# Mutating a minibinder against an alphaproteobacterial chemotaxis protein

The target was a chemotaxis protein from Alphaproteobacteria, possibly a single domain of it.

Target sequence: MTLTPQTATNRIIRELCESETELDRTLARSASLLATIAQSRVDAGASFADGQVAIMRLVRSISSLTDARADLARTHGELRRIGEERADVILPHESTGSLEAIDSDLAAQAA

Starting minibinder: SSEERKEAIKEIIEEIIEALEKFEKNGNDPGEANKILKLLAALINYGASAEILTKLIKLIKKVF

Predicted starting complex, target first:
Amino acid sequence: MTLTPQTATNRIIRELCESETELDRTLARSASLLATIAQSRVDAGASFADGQVAIMRLVRSISSLTDARADLARTHGELRRIGEERADVILPHESTGSLEAIDSDLAAQAA
Amino acid sequence: SSEERKEAIKEIIEEIIEALEKFEKNGNDPGEANKILKLLAALINYGASAEILTKLIKLIKKVF
């Protein structure tokens, strides 16, 4: 049986939400590793240079994951907009709702 | 609660900015560097948006 436009649209958005969730889990694991490494350096009394290359590689990995997450959120918004127009359904937004507004205000203060 | 989470995110961001300023002023202080990294990890775990994380990581990379 061929999926209806509504069913196909809902499946696409569900898979996007699942992808966002998995990426967020990967970010959390990377953050945990970063915190562990930083604490280990404190405990060892290590200099700034000890393990700095590895740390900056991890920071670059987190940066790339964050960039990918932002692009995935944009994909979600675009496909949601298209799906709502073509399938006449209301679709879930990406997981950054009300916190996105607060974060934007704080980021402006940080700049 | 949602309000407590938002306030925690705000406080963490402010601490990161302050620590970055101290790190720039005082050179390669490993204490400030490690504090910034732990604060970034906390911010990620509190679920700060990708937009805010991107901006802060960019600033960290510029300073480090």
């Amino acid at each position: 049986m061929t999926l209806t436009p509504q069913t196909a649209t809902n499946r696409i958005i569900r898979e996007l939400c699942e992808s966002e969730t998995e990426l967020d889990r990967t970010l959390a694991r990377s953050a945990s590793l970063l915190a562990t490494i930083a604490q280990s350096r404190v405990d060892a009394g290590a200099s700034f240079a000890d393990g700095q290359v590895a740390i900056m590689r991890l920071v670059r990995s987190i940066s790339s994951l964050t960039d990918a997450r932002a692009d995935l959120a944009r994909t979600h918004g675009e496909l949601r907009r298209i799906g709502e127009e073509r399938a006449d359904v209301i679709l879930p937004h990406e997981s950054t709702g009300s916190l996105e507004a607060i974060d934007s205000d704080l980021a402006a203060q940080a700049a | 609660s949602s309000e407590e989470r938002k306030e925690a995110i705000k406080e963490i961001i402010e601490e990161i900015i302050e620590a970055l300023e101290k790190f720039e002023k005082n050179g390669n202080d490993p204490g400030e560097a490690n504090k910034i990294l732990k604060l970034l990890a906390a911010l990620i775990n509190y679920g700060a948006s990708a937009e805010i994380l991107t901006k802060l990581i960019k600033l960290i990379k510029k300073v480090f």

All structures and binding effects described here were computed, not measured at the bench.

## Step 1: A48G and I57L

Together, A48G and I57L gave a predicted loss. Binder loop residue A48 had only grazed target D103, while I57, in helix 3, had packed against target I62 and S63. The variant could not be placed reliably. Glycine may have loosened the loop, or leucine's different branching may have fitted poorly. The starting sequence remained the working design.

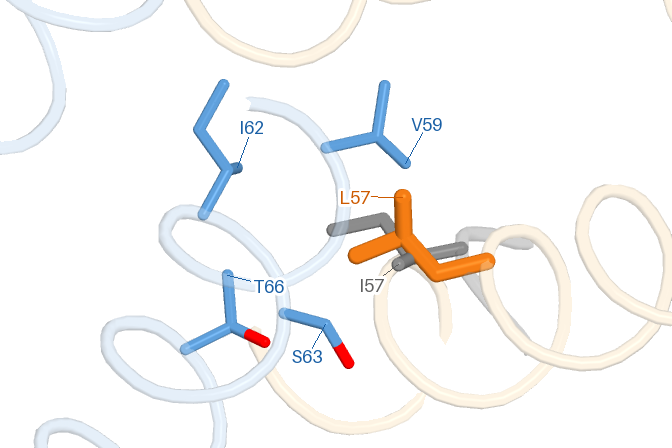
I57L near target V59, I62, S63 and T66, with the old side chain gray, the new one orange and target residues blue. In every panel, a dashed line is a polar contact in that particular model; some don't hold up in repeat predictions, and the text doesn't count them.

## Step 2: R5M, E14F and L53T

R5M, E14F and L53T left the score essentially unchanged and were not kept. In binder helix 1, M5 gave up the arginine's contact with target L99, and F14 found no lasting partner. In helix 3, T53 settled against target T66, which leucine had only brushed. Nearby, binder I9 and I52 picked up target I102 while binder A50 left target A70, so small gains and losses may have cancelled.

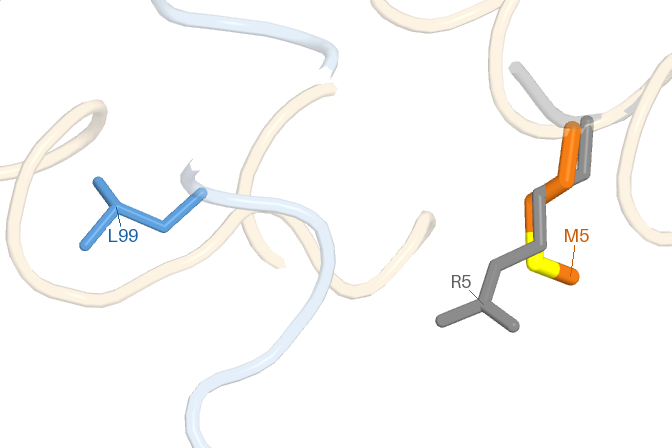
R5M beside target L99.

## Step 3: A50T and T54S

The pair A50T and T54S was predicted to boost binding and entered the working design. Early in binder helix 3, A50 had touched only target A70, whereas threonine also reached T66 and R69. Position 54 stayed at the fringe of target T66 and D67, and binder K6 lost target L99. Threonine's broader packing was the likelier cause, though neither mutation was tried alone.

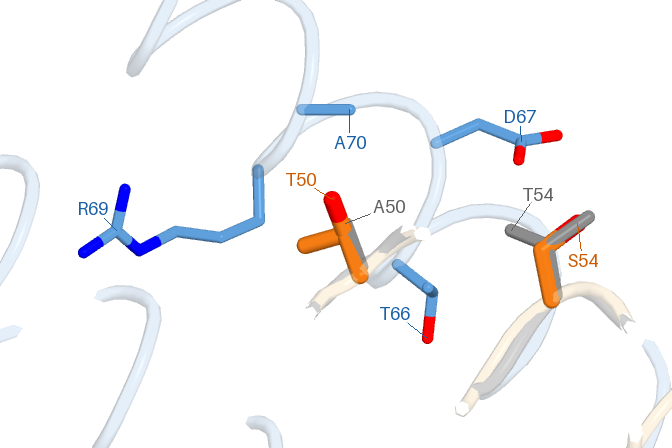
A50T and T54S near target T66, D67, R69 and A70, with the old binder laid onto the new pose.

## Step 4: K38A, Y46F and L53I

A large predicted loss followed K38A, Y46F and L53I, and they were dropped. In helix 2, binder K38 had hydrogen-bonded to target Q39, which alanine's side chain cannot do. Binder Y46 and L53 had made little or no contact. That bond was the obvious suspect, but with no dependable model of the complex, effects on the binder's fold could not be excluded.

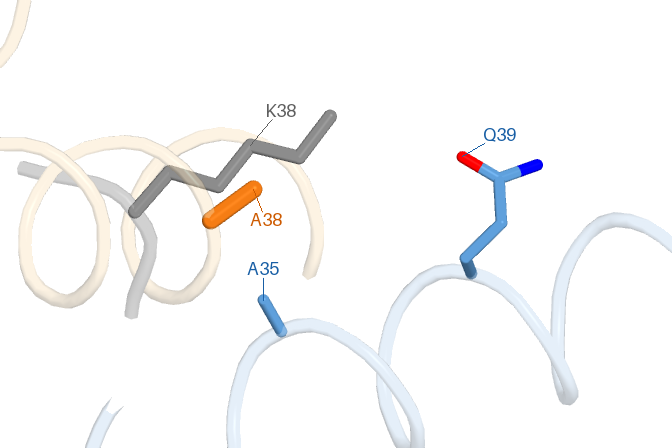
K38A near target A35 and Q39.

## Step 5: I57D

On its own, I57D was far inferior by the score and was discarded. The binder's isoleucine had lain against target I62 and S63, and with aspartate no clear binding mode emerged. A short, charged side chain probably both removed hydrophobic packing and resisted burial beside target I62.

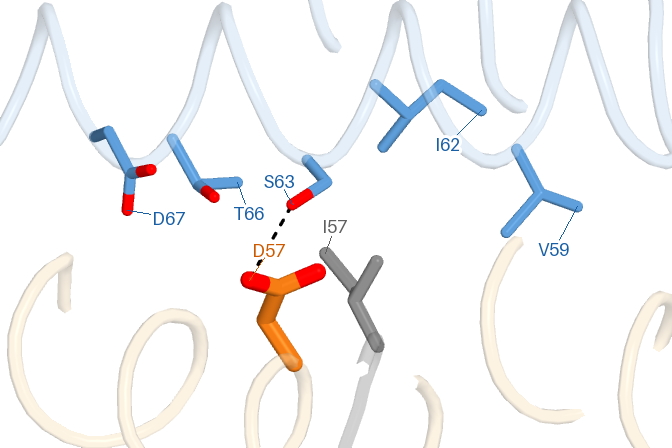
I57D among target V59, I62, S63, T66 and D67.

## Step 6: N28W

N28W was predicted to diminish binding, so the working design stood. N28, in the loop before binder helix 2, had rested on target F48. Tryptophan might in principle stack on that ring, but the variant's position on the target became uncertain. The rigid indole may have been awkward to accommodate.

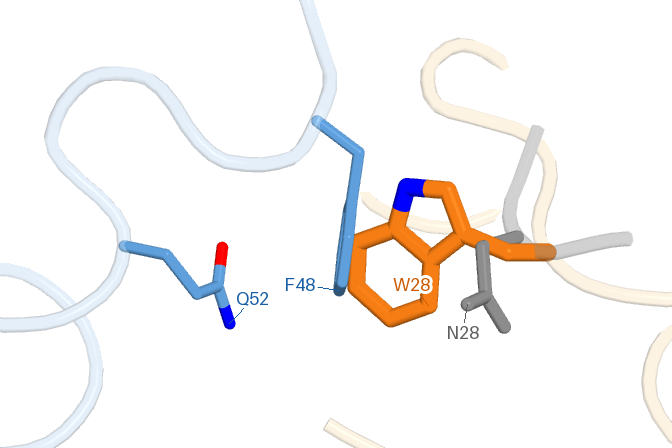
N28W near target F48 and Q52, with the variant laid onto the earlier pose.

## Step 7: N34I, L37V and I44G

Combining N34I, L37V and I44G produced a large predicted loss, and none was retained. All three lay along binder helix 2: N34 had contacted target A38 and V42, L37 target L34 and I55, and I44 target L27, A31 and I62. No trustworthy complex was obtained. The mutations plausibly thinned this hydrophobic stripe while adding residues less favorable to a helix.

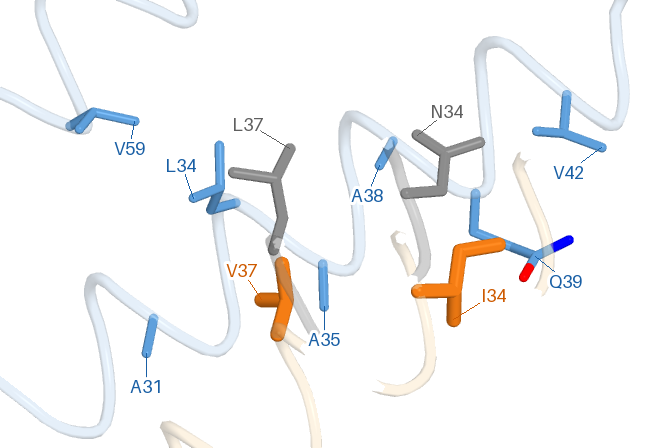
N34I and L37V facing target A31, L34, A35, A38, Q39, V42 and V59.

## Step 8: A41G and F64Y

A41G with F64Y was far inferior by the score and was set aside. Binder A41 had sat against target A31 in the middle of helix 2, and the terminal F64 against target M56. The variant lacked a well-defined placement. Glycine removed a packing methyl group and tyrosine added a hydroxyl at a nonpolar contact; either could have been responsible.

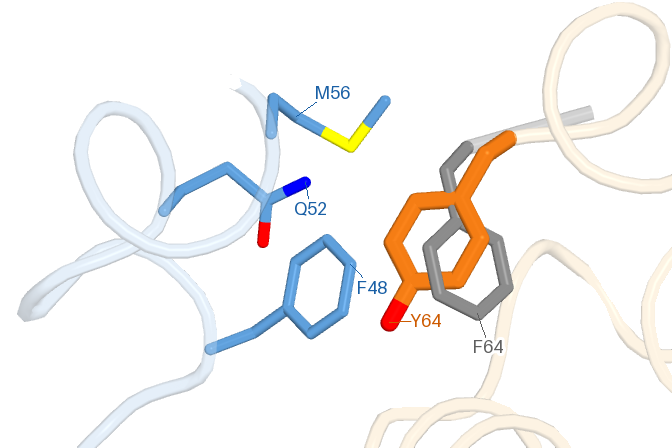
F64Y near target F48, Q52 and M56.

## Step 9: N28K, N34Y and F64Q

N28K, N34Y and F64Q were predicted to diminish binding sharply and were not adopted. The original binder residues had touched target F48, A38 and V42, and M56, respectively; their replacements yielded no credible arrangement. Tyrosine may have crowded position 34, and glutamine would be a poor substitute for a phenyl ring against methionine.

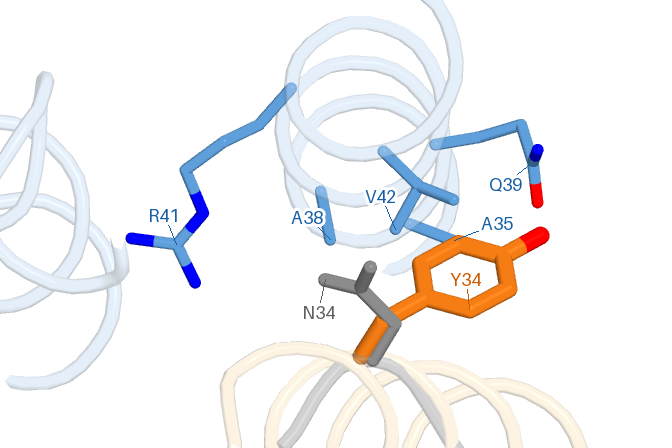
N34Y near target A35, A38, Q39, R41 and V42, with the variant laid onto the earlier pose.

## Step 10: R5Y and F64Q

The working design stayed in place after R5Y and F64Q gave a large predicted loss. Binder R5 had by now formed a salt bridge with target D103, and F64 still covered target M56. The variant could not be positioned with confidence. Since R5M had been part of a neutral set, suspicion fell more on F64Q, though that comparison involved an earlier design.

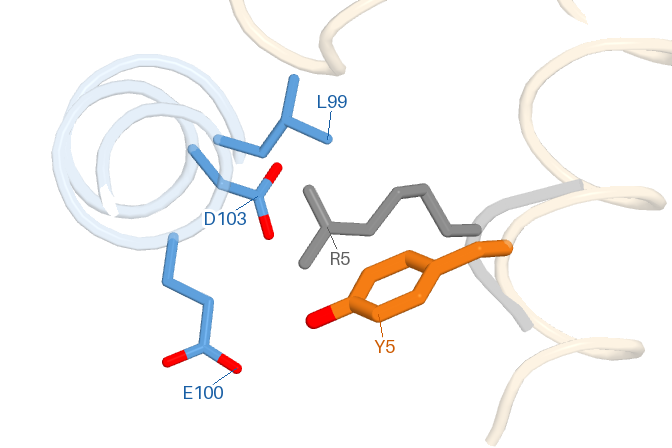
R5Y near target L99, E100 and D103, with the variant laid onto the earlier pose.

## Step 11: G27P

G27P brought a large predicted gain and was carried forward. Neither glycine nor proline at this binder loop position made steady contact with the target; the only addition was binder P30 packing on target S47. That hardly explained so large an effect. Proline may have stiffened the loop and helped present its neighbors to target S47 and F48.

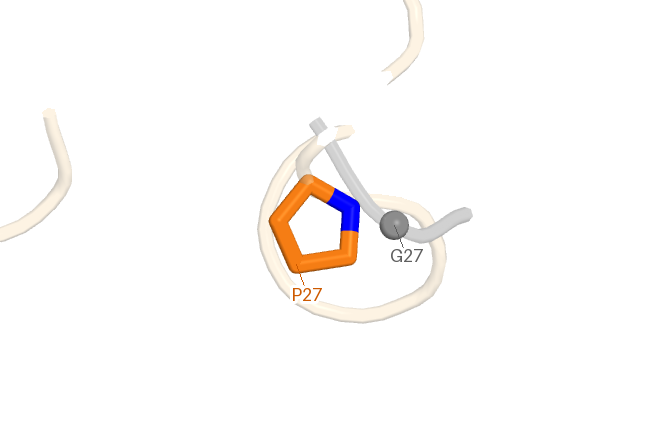
G27P, with the old binder laid onto the new pose and no target residue close enough to draw.

## Step 12: N28K, N45K and K61Q

The variant with N28K, N45K and K61Q was superior by the score and became the working design. Each turned a glancing contact into a firmer one. Binder K28 lay against target F48; K45, in helix 2, packed on target A31 and S32 and hydrogen-bonded to S32; and Q61, in helix 3, settled on target V59. Lysine's long aliphatic stem probably suited these surfaces, although credit could not be divided. In hindsight, N28K seemed an unlikely culprit in step 9.

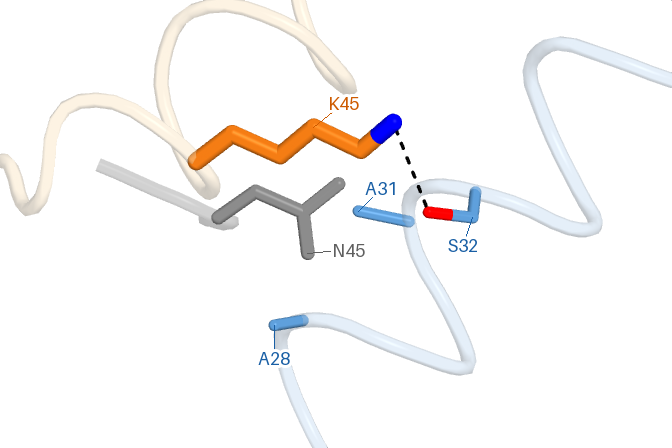
N45K near target A28, A31 and S32.

## Step 13: S1G and I17E

S1G and I17E made no appreciable difference to predicted binding and were left out. Neither the binder's first residue nor position 17 in helix 1 engaged the target before or after, which probably explained why even a new charge was tolerated.

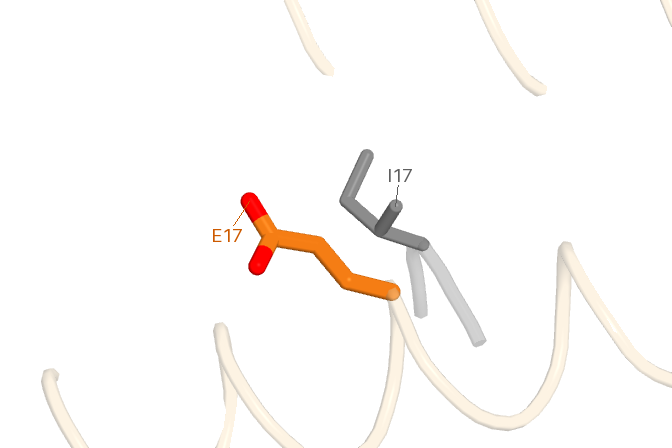
I17E, with no target residue close enough to draw.

## Step 14: N34H, L37F and Y46A

With N34H, L37F and Y46A the design was far inferior by the score, and it was abandoned. Binder H34 left target R41 and V42 and hydrogen-bonded to target Q39, while binder K38 lost its own bond to that residue. Binder F37 kept target L34 and I55 but traded A38 for V59; position 46 remained out of contact. Binder A33 and A41 also lost target F48 and A35, respectively. Despite a few new contacts elsewhere, the larger rings seemed to have unseated helix 2.

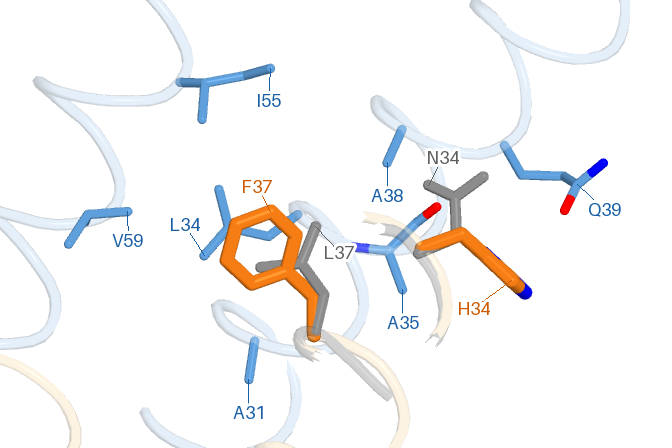
L37F and N34H near target A31, L34, A35, A38, Q39, I55 and V59, with the old binder laid onto the new pose.

## Step 15: S2R

By the score, S2R was neutral, and it was not taken up. At the start of binder helix 1, serine had skimmed target I102, and arginine formed no persistent contact. The position appeared too peripheral to matter much.

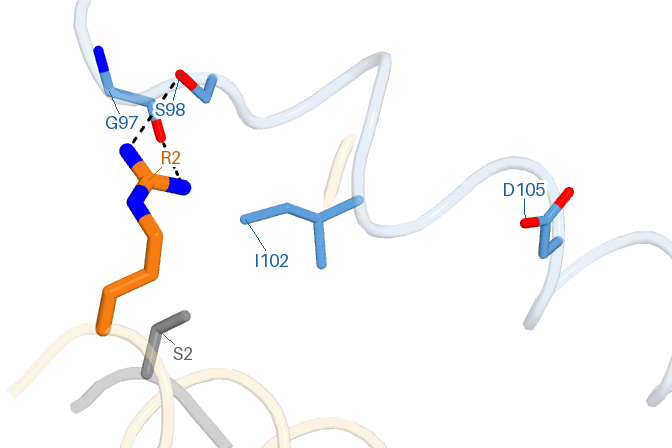
S2R near target G97, S98, I102 and D105.

## Step 16: S54L and I57Y

S54L and I57Y led to a large predicted loss and were rejected. Binder L54 now packed on target T66 and D67, and Y57 added a hydrogen bond to T66 while keeping target I62 and S63. However, binder K28 lost target F48 and Q61 lost target V59. Extra bulk on helix 3 may have gained local contacts at the expense of the overall fit.

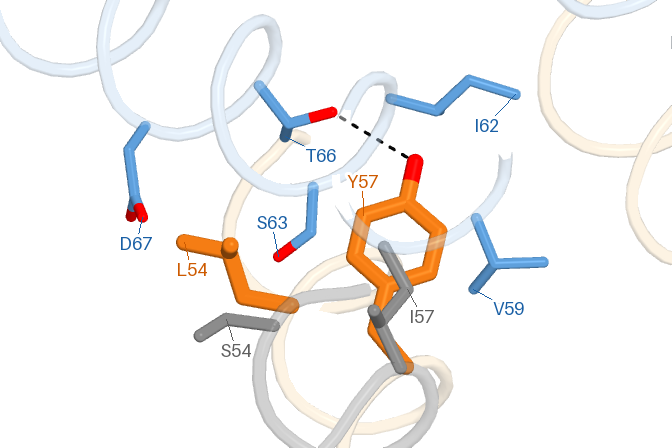
I57Y and S54L against target V59, I62, S63, T66 and D67.

## Step 17: N34D

N34D was predicted to diminish binding, and asparagine stayed. The binder's aspartate still packed on target A38, R41 and V42, and turned the hydrogen bond with R41 into a salt bridge. The contacts alone therefore did not explain the loss. Stripping water from a carboxylate beside nonpolar residues may have cost more than the ion pair returned.

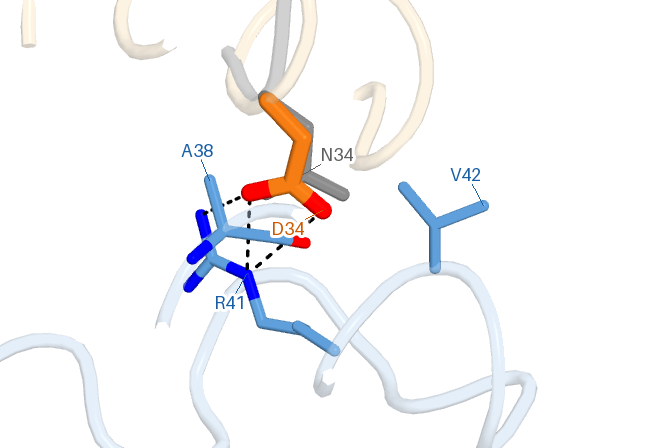
N34D beside target A38, R41 and V42.

## Step 18: L37M and I57L

Pairing L37M with I57L gave a large predicted loss, leaving the working design unchanged. Binder M37 still met target L34, A38 and I55, L57 still met target I62 and S63, and binder K38 gained packing on target Q39. Nothing in those contacts accounted for the drop. I57L had also featured in the loss at step 1, hinting that exact shape mattered there.

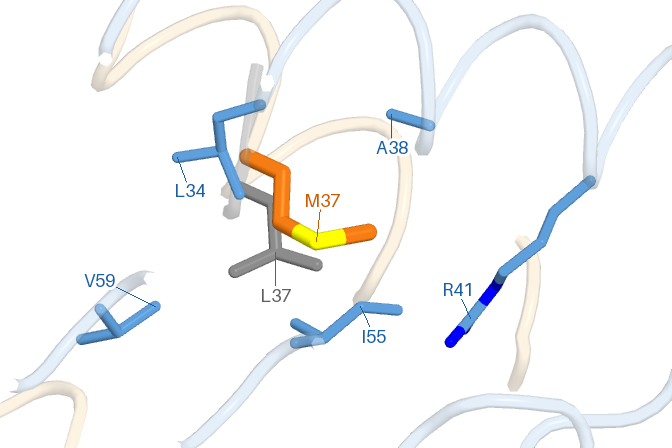
L37M among target L34, A38, R41, I55 and V59.

## The final design

The best design came from step 12 and carried G27P, N28K, N45K, A50T, T54S and K61Q. It was far superior to the start by the score, with a confidently modelled interface.

Final sequence: SSEERKEAIKEIIEEIIEALEKFEKNPKDPGEANKILKLLAALIKYGASTEILSKLIKLIQKVF

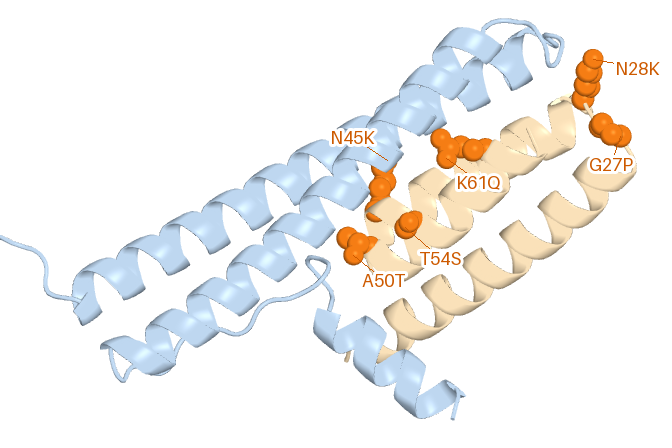
The final complex, with the target pale blue, the binder pale orange and the mutated side chains as orange spheres.

## What the predictions favored

The predictions favored a closely fitted, mostly aliphatic core: binder L37 on target L34, A38 and I55; a small A41 on target A31 and A35; I44 on target L27, A31 and I62; and I57 on target I62 and S63. Binder F64 supplied an aromatic cover for target M56. Every variant altering these positions lost ground, though only I57D was tested alone.

Around that core, they favored a neutral amide at binder 34 for target R41, lysines at 38 and 45 for target Q39 and S32, and glutamine at 61 against target V59. Binder T50 packed on target T66, R69 and A70 and, in the final model, hydrogen-bonded to the backbone of target T96. Proline at binder 27 gave the clearest single gain, next to where binder F23, K28, P30 and A33 gathered around target F48.

The predictions argued against acids at binder 34 and 57 and tryptophan at 28, and, less directly, against glycine or bulky rings on the contact faces of helices 2 and 3. Peripheral changes in helix 1 offered little, and an extra contact or salt bridge did not in itself mean better predicted binding.